# Designing a minibinder for a STAS/SEC14 domain-containing protein

The target is a STAS/SEC14 domain-containing protein from Desulfobacteraceae bacterium IS3.

Target sequence: MQRIAENEFYSIKMDEKKNRMYLTMSGYWKKASDFPNFMEDMRKALKQISKGFTILVTIVNMKVPSDEIAELHTKAQIECVQAGLRKTAEIVPSAMLRLSTKRMSQQSGMTMKQFDNPQEAETWLDQQAK

Starting binder: MSPVETIKEAIEHYKEIKEHPEMYEPSKVFSAEETIEFLKEEIKKIAGDPEKVIEVLKELYELYKEHPEVAKELLEVAKEAVKEALS

Structure prediction before any mutation:
């Protein structure tokens, strides 16, 4: 597994054998200017994947984001879809965040399913990647 | 996440919207009105559990200190939901 980026607010890792991106996000994201490298880091990961890739998103201690950050996340999702994203699994503990991320995926066209634990998410993604 | 933690999170989001309207209005994620409706539905889900009701009432009392009108609205929903659960 290759690390693309890691900081206080997010990490992006790639498993080339599975053709899978692992995105972890945490904390309160208020302004896009506080995350100047987020899109560049996502694009680095997209350059290393093949069409038909999957994503596992894990959300940890995150609050409902500002509208500006929701736009940033939606933009990232659109670029993933355009790069050939097949399916996304999300691990989201908060009921409010589950509704928020579902709304964003509908806007971006990203197909996703929400899970309570990472093993279930990985199993589902393994089935989708074929 | 427990139902009480979910209610606490929604209350904190409501407060955040009111403290920083420039970041959330018109909200693309959750408006103040949508958060109130979400809170009403979550409160109804715990109305049959007296210990959870007590915890939520404590949170609504703290909310009342800064946002009395919405806290009163949520208290009325809790009152009616508890009455229905006991009937």
């Amino acid at each position: 597994m290759q690390r693309i980026a890691e900081n206080e607010f997010y990490s992006i890792k790639m498993d080339e054998k599975k053709n899978r991106m692992y995105l972890t996000m945490s904390g309160y994201w208020k302004k896009a200017s506080d995350f100047p490298n987020f899109m560049e880091d996502m694009r680095k990961a997209l350059k290393q994947i093949s069409k038909g890739f999957t994503i596992l998103v894990t959300i940890v201690n995150m609050k409902v984001p500002s509208d500006e950050i929701a736009e940033l996340h939606t933009k990232a999702q659109i670029e993933c879809v355009q790069a050939g994203l097949r399916k996304t699994a999300e691990i989201v503990p908060s009921a409010m965040l589950r509704l928020s991320t579902k709304r964003m995926s509908q806007q971006s066209g990203m197909t996703m399913k929400q899970f309570d634990n990472p093993q279930e998410a990985e199993t589902w993604l393994d089935q989708q990647a074929k | 996440m427990s139902p009480v933690e979910t209610i606490k999170e929604a209350i904190e989001h409501y407060k955040e919207i009111k403290e920083h309207p420039e970041m959330y209005e018109p909200s693309k994620v959750f408006s103040a009105e949508e958060t109130i409706e979400f809170l009403k539905e979550e409160i109804k889900k715990i109305a049959g559990d007296p210990e959870k009701v007590i915890e939520v009432l404590k949170e609504l009392y703290e909310l009342y200190k800064e946002h009395p009108e919405v806290a009163k609205e949520l208290l009325e929903v809790a009152k009616e939901a508890v009455k229905e659960a006991l009937s």

Every structure and effect on binding described here comes from computation, not experiment.

## Mutant 1

What do E9->F and K28->D do to the starting binder? Predicted binding is far weaker, and the mutant has no reliable placement. Originally, E9 in helix 1 hydrogen-bonds to target S94, and loop residue K28 forms a salt bridge with target E71. An aspartate near the target's acidic D67 and E71 may be repelled, though either change could be responsible.

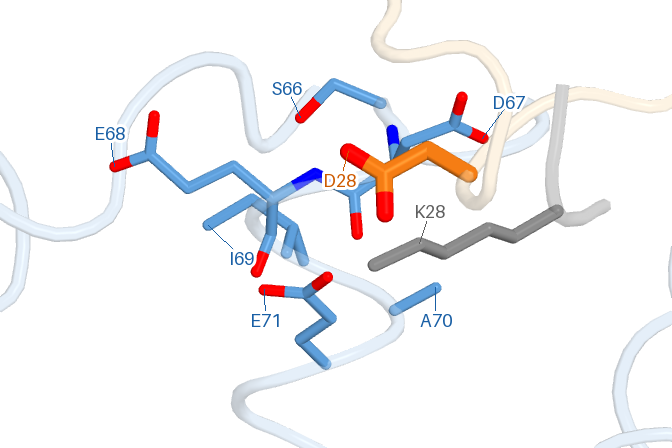
K28->D overlaid on the earlier pose near target D67 and E71, with the old side chain gray, the new one orange and target residues blue. Only one of the repeated predictions is pictured each time, with dashes for its possible hydrogen bonds; only those that persist from model to model count as bonds in the text.

## Mutant 2

How do E25->K and P26->L in the binder's loop fare? The modelled interface improves, making this the running best. Both positions previously only grazed target D67; now both hydrogen-bond to it through their backbones, and L26 also packs against it. Replacing proline frees a backbone NH, and replacing glutamate removes a negative charge, so either could suit this aspartate.

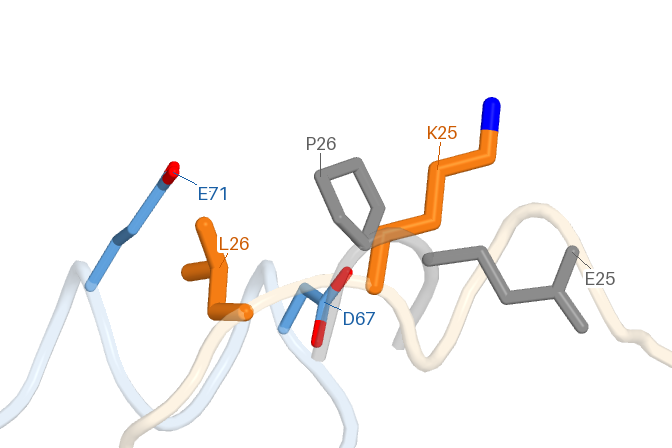
P26->L and E25->K near target D67 and E71, with the old binder overlaid on the new pose.

## Mutant 3

What follows from F30->S in the loop and E34->W in helix 2? The pair is predicted to diminish binding. F30 rests on target V64, M96 and L99, a hydrophobic patch that serine scarcely reaches. W34 packs against target M96, L99 and R103 but gives up E34's salt bridge with R103. The new packing apparently cannot offset these losses.

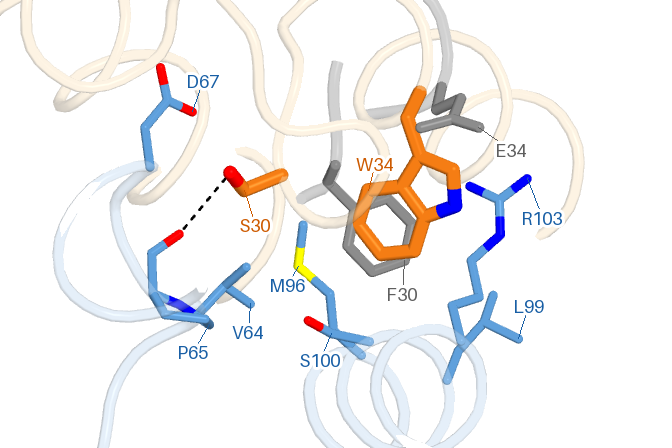
F30->S and E34->W with target V64, M96, L99 and R103.

## Mutant 4

How does the loop respond to M23->N and S27->G? Predicted binding is weaker. N23 keeps the backbone hydrogen bond with target D67 but loses methionine's contact with target K30. At position 27, the backbone bond switches from target R103 to D67. Glycine's flexibility may unsettle the loop.

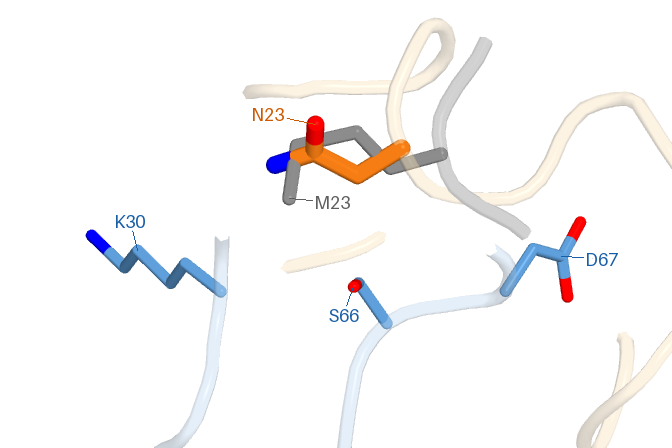
M23->N with target K30, S66 and D67.

## Mutant 5

What about H13->Y in helix 1 with Y24->K in the loop? The modelled interface deteriorates sharply, leaving no dependable pose. In the running best, H13 lies against target V64 and M96, and Y24 against target S66. Either ring may matter, but there are no trustworthy new contacts to compare.

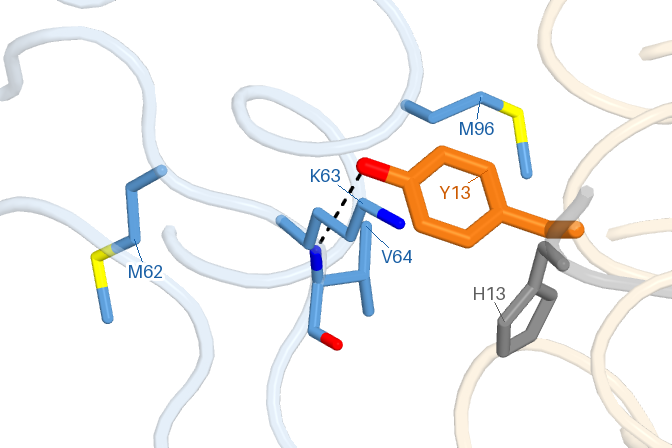
H13->Y with target K63, V64 and M96.

## Mutant 6

What happens with the loop changes K25->I and K28->R? Binding is predicted to weaken. I25 retains the backbone bond to target D67. Whereas K28 packs on target E71, R28 only brushes it and nearby residues, suggesting that positive charge alone is not enough here.

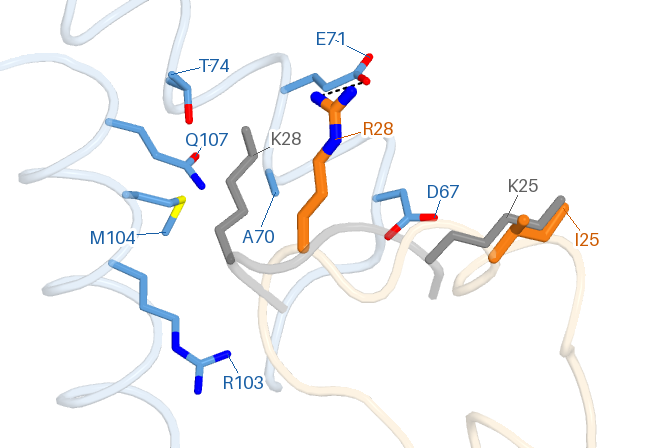
K28->R and K25->I with target D67, E71, R103 and Q107.

## Mutant 7

Where do T6->E and E9->M in helix 1, plus M23->N, lead? Predicted binding is stronger, and all three enter the running best. T6 hardly reached target A95, while E6 hydrogen-bonds to its backbone and to target S94. M9 gives up glutamate's bond to S94 but packs against target M62, V64, S94, M96 and L97. N23 keeps its backbone bond with target D67.

The helix now seems better matched, with a polar group beside the serine and a flexible nonpolar chain on the hydrophobic patch, although no change is tested alone.

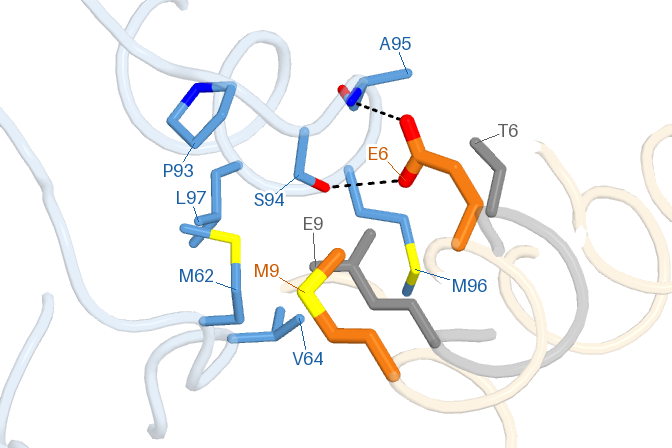
E9->M and T6->E with target M62, V64, S94, A95, M96 and L97.

## Mutant 8

How do N23->S, L26->R and V29->H affect the loop? The modelled interface deteriorates. Positions 23 and 26 keep their backbone bonds to target D67, and R26 gains a salt bridge with target E71. However, the packing of L26 on both residues and of V29 on D67 disappears. Close fit may count for more than an added charge pair.

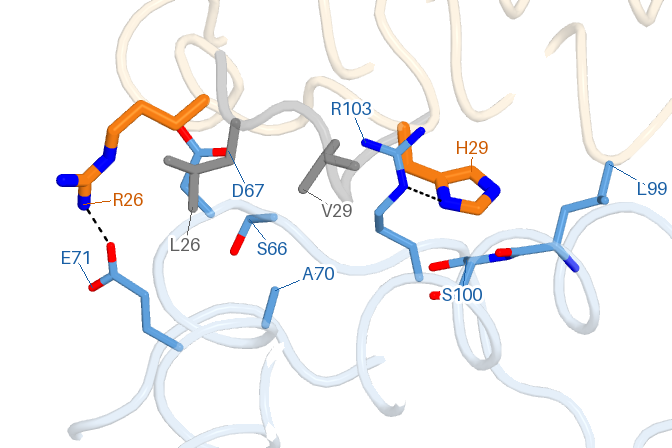
V29->H and L26->R with target D67, E71, S100 and R103.

## Mutant 9

What comes of F30->M with A78->V in helix 4? Predicted binding is essentially unchanged, so mutant 7 remains the running best. M30 keeps phenylalanine's contacts with target M96 and L99 and adds V64, so methionine appears an adequate substitute. Position 78 has no lasting target contact in either form.

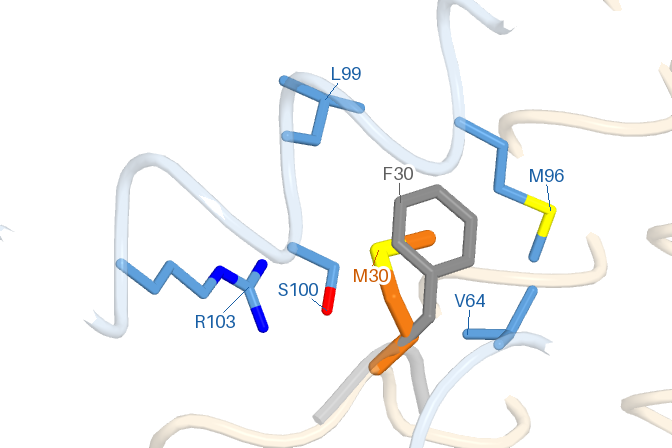
F30->M with target V64, M96 and L99.

## Mutant 10

What is the effect of L26->P and K28->A in the loop? They are predicted to diminish binding. Proline, lacking a backbone NH, loses L26's hydrogen bond to target D67 along with its packing. Alanine is too short to reproduce K28's salt bridge with target E71 or its hydrogen bonds to target T74 and Q107. Both losses plausibly contribute.

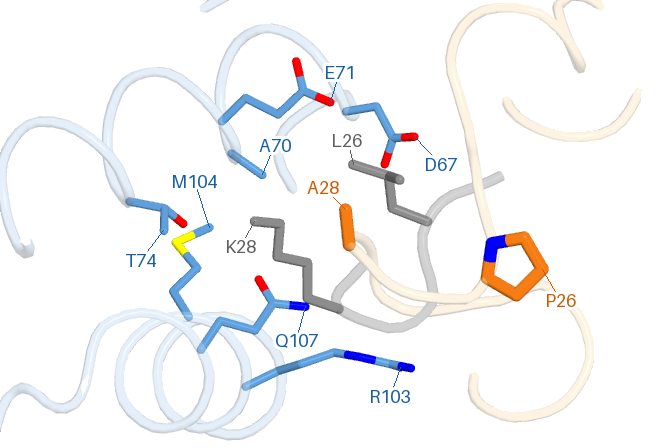
K28->A and L26->P with target D67, E71, T74 and Q107.

## Mutant 11

How does the loop take Y24->I and V29->S? Predicted binding is much weaker. Y24 packs on target S66 and bonds through its backbone to target D67, but I24 only skims them. S29 adds hydrogen bonds to target P65 and D67, yet binder L26 loses its packing. The loop may have shifted into a poorer fit.

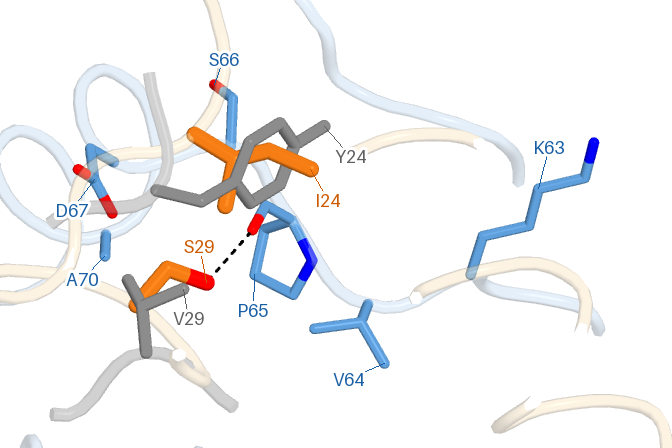
V29->S and Y24->I with target P65, S66 and D67.

## Mutant 12

What do A10->L and H13->N do in helix 1? The modelled interface deteriorates greatly. Both positions still touch target M96, and N13 still touches target V64. Elsewhere, binder M1 and Y24 lose backbone bonds and M9 leaves V64. Altered side-chain sizes might displace the helix, but the contacts do not fully explain so large a drop.

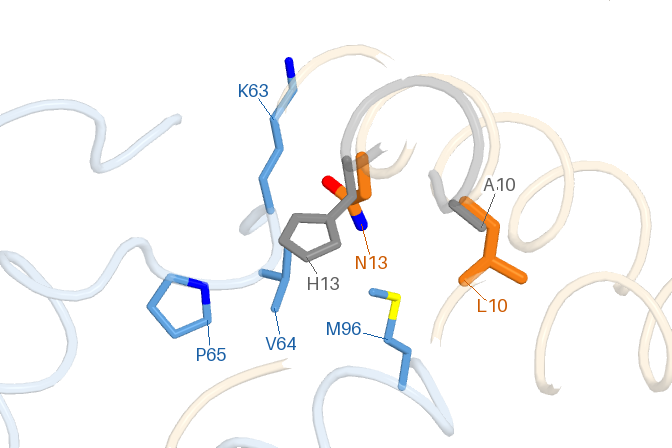
H13->N and A10->L with target V64 and M96.

## Mutant 13

How do E6->Q, H13->F and N23->H fare together? Binding is predicted to be far weaker. Q6 keeps the bond to the backbone of target A95 but loses the one to S94. F13 and H23 retain their predecessors' contacts, while binder M1 and Y24 again lose backbone bonds. No single change can be blamed.

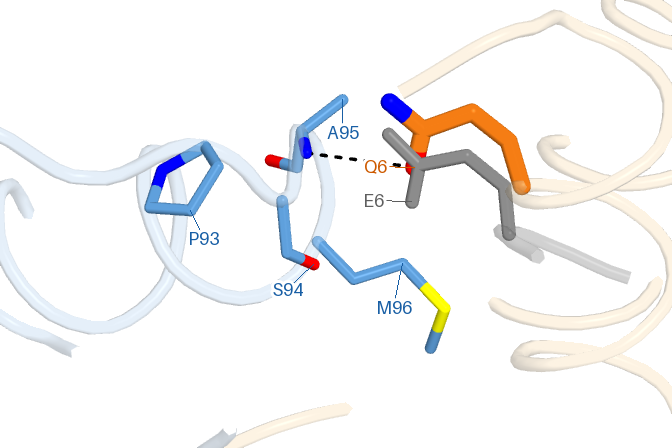
E6->Q with target S94 and A95.

## Mutant 14

What results from F30->M with E42->F in helix 2? The pair is predicted to boost binding and joins the running best. M30 adds target V64 to its M96 and L99 contacts, and binder F38 regains target L99. E42 had no persistent contact, and F42 only grazes target A95. Since F30->M brought no gain in mutant 9, E42->F may be helping, though its faint contact does not explain how.

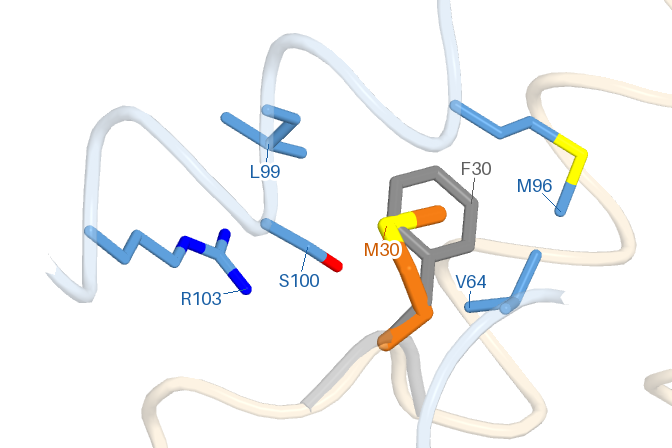
F30->M with target V64, M96 and L99.

## Mutant 15

What happens to helix 1 with E6->K and H13->V? Predicted binding falls steeply, and no credible pose emerges. Lysine cannot accept hydrogen bonds as E6 can beside target S94 and A95, and valine may fit target V64 less well than H13. Both explanations are tentative.

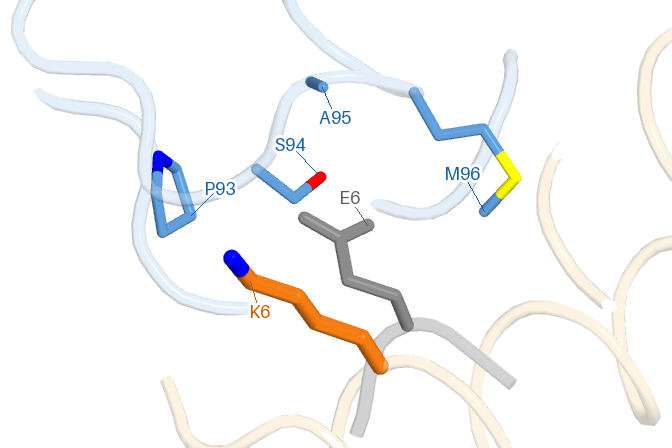
E6->K with target S94 and A95.

## Mutant 16

What about S27->G with K58->E in helix 3? The modelled interface deteriorates. G27 loses the backbone bond to target R103, and binder K28 loses its bond to target T74. Position 58 stays out of steady contact. As in mutant 4, glycine may loosen the loop.

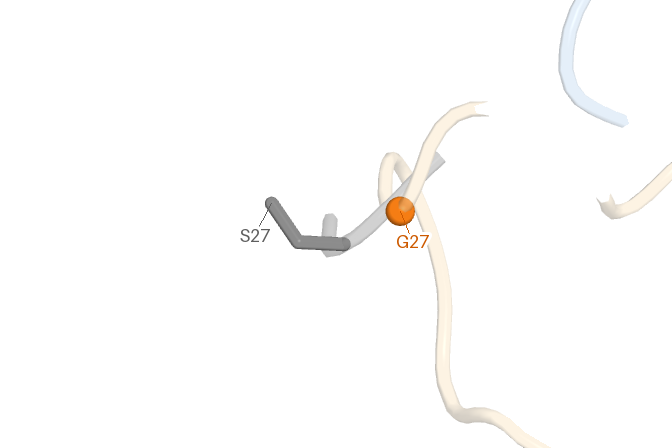
S27->G, with no target residue close enough to be drawn.

## Mutant 17

How do E12->S and H13->N affect helix 1? Predicted binding is far weaker. Serine loses E12's salt bridge with target K63, and binder K28's bridge with target E71 also goes. N13 keeps target V64 and adds M96, so the lost charge pairs are the more visible cost, though H13->N also featured in mutant 12.

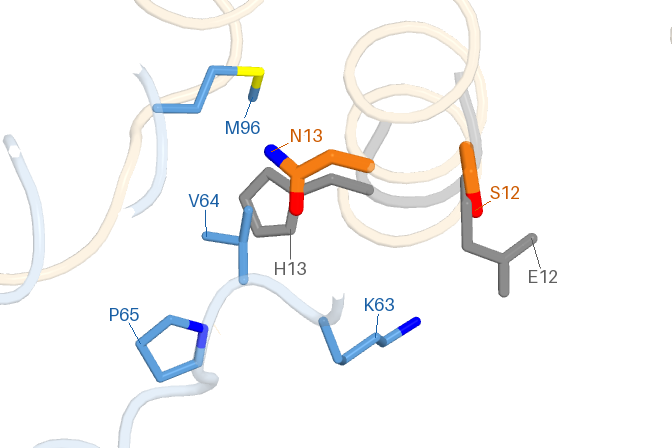
H13->N and E12->S with target K63, V64 and M96.

## Mutant 18

What follows from V29->G in the loop and A81->G in helix 4? They are predicted to diminish binding. G29 trades valine's packing on target D67 for a backbone bond to target R103, and binder Y24 loses its bond to D67. Position 81 has no stable target contact, but either glycine could make the binder less rigid.

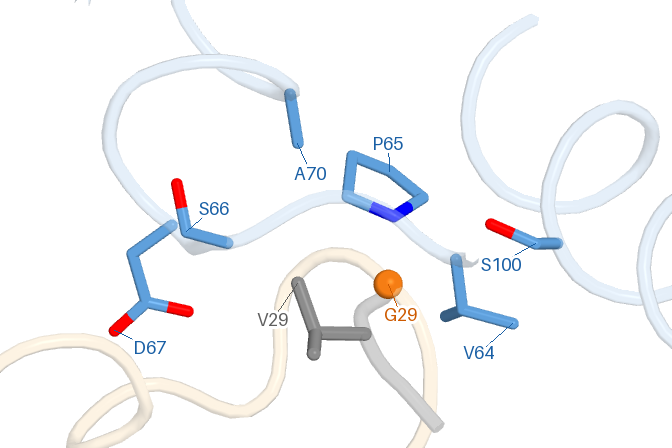
V29->G with target P65, S66 and D67.

## What this target wants

The best design is mutant 14, carrying T6->E, E9->M, M23->N, E25->K, P26->L, F30->M and E42->F. Its interface is confidently modelled, and its predicted binding is far stronger than the starting binder's.

Final binder: MSPVEEIKMAIEHYKEIKEHPENYKLSKVMSAEETIEFLKEFIKKIAGDPEKVIEVLKELYELYKEHPEVAKELLEVAKEAVKEALS

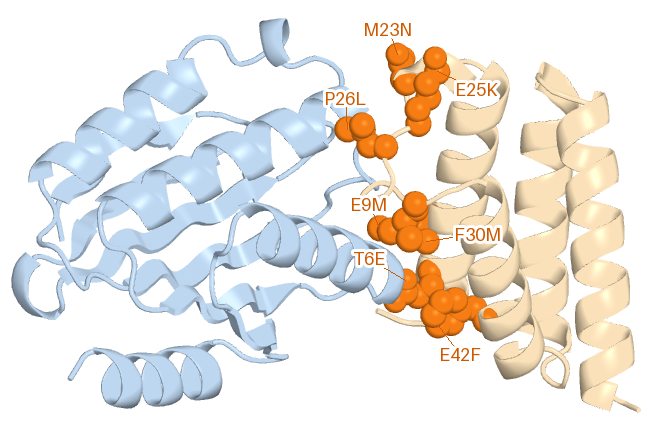
The final complex, with the target pale blue, the binder pale orange and side chains that differ from the start as orange spheres.

The predictions favor covering the target's hydrophobic V64, M96, L97 and L99 with nonpolar side chains: binder M9, F38, and methionine or phenylalanine at 30. Around this patch they favor binder glutamates, with E6 at target S94 and A95, E12 at K63, and E34 at R103.

They also favor a loop whose backbone at positions 23 to 26 hydrogen-bonds to target D67. Binder Y24, L26 and V29 supply packing, S27 bonds through its backbone to target R103, and K28 reaches target E71, T74 and Q107.

The models argue against proline at 26, glycine at 27 or 29, serine at 30, and replacing Y24 or K28. Above all, they favor keeping H13 against target V64, since every mutant replacing it has far weaker predicted binding. Because changes always come in groups, these preferences for individual positions remain inferences.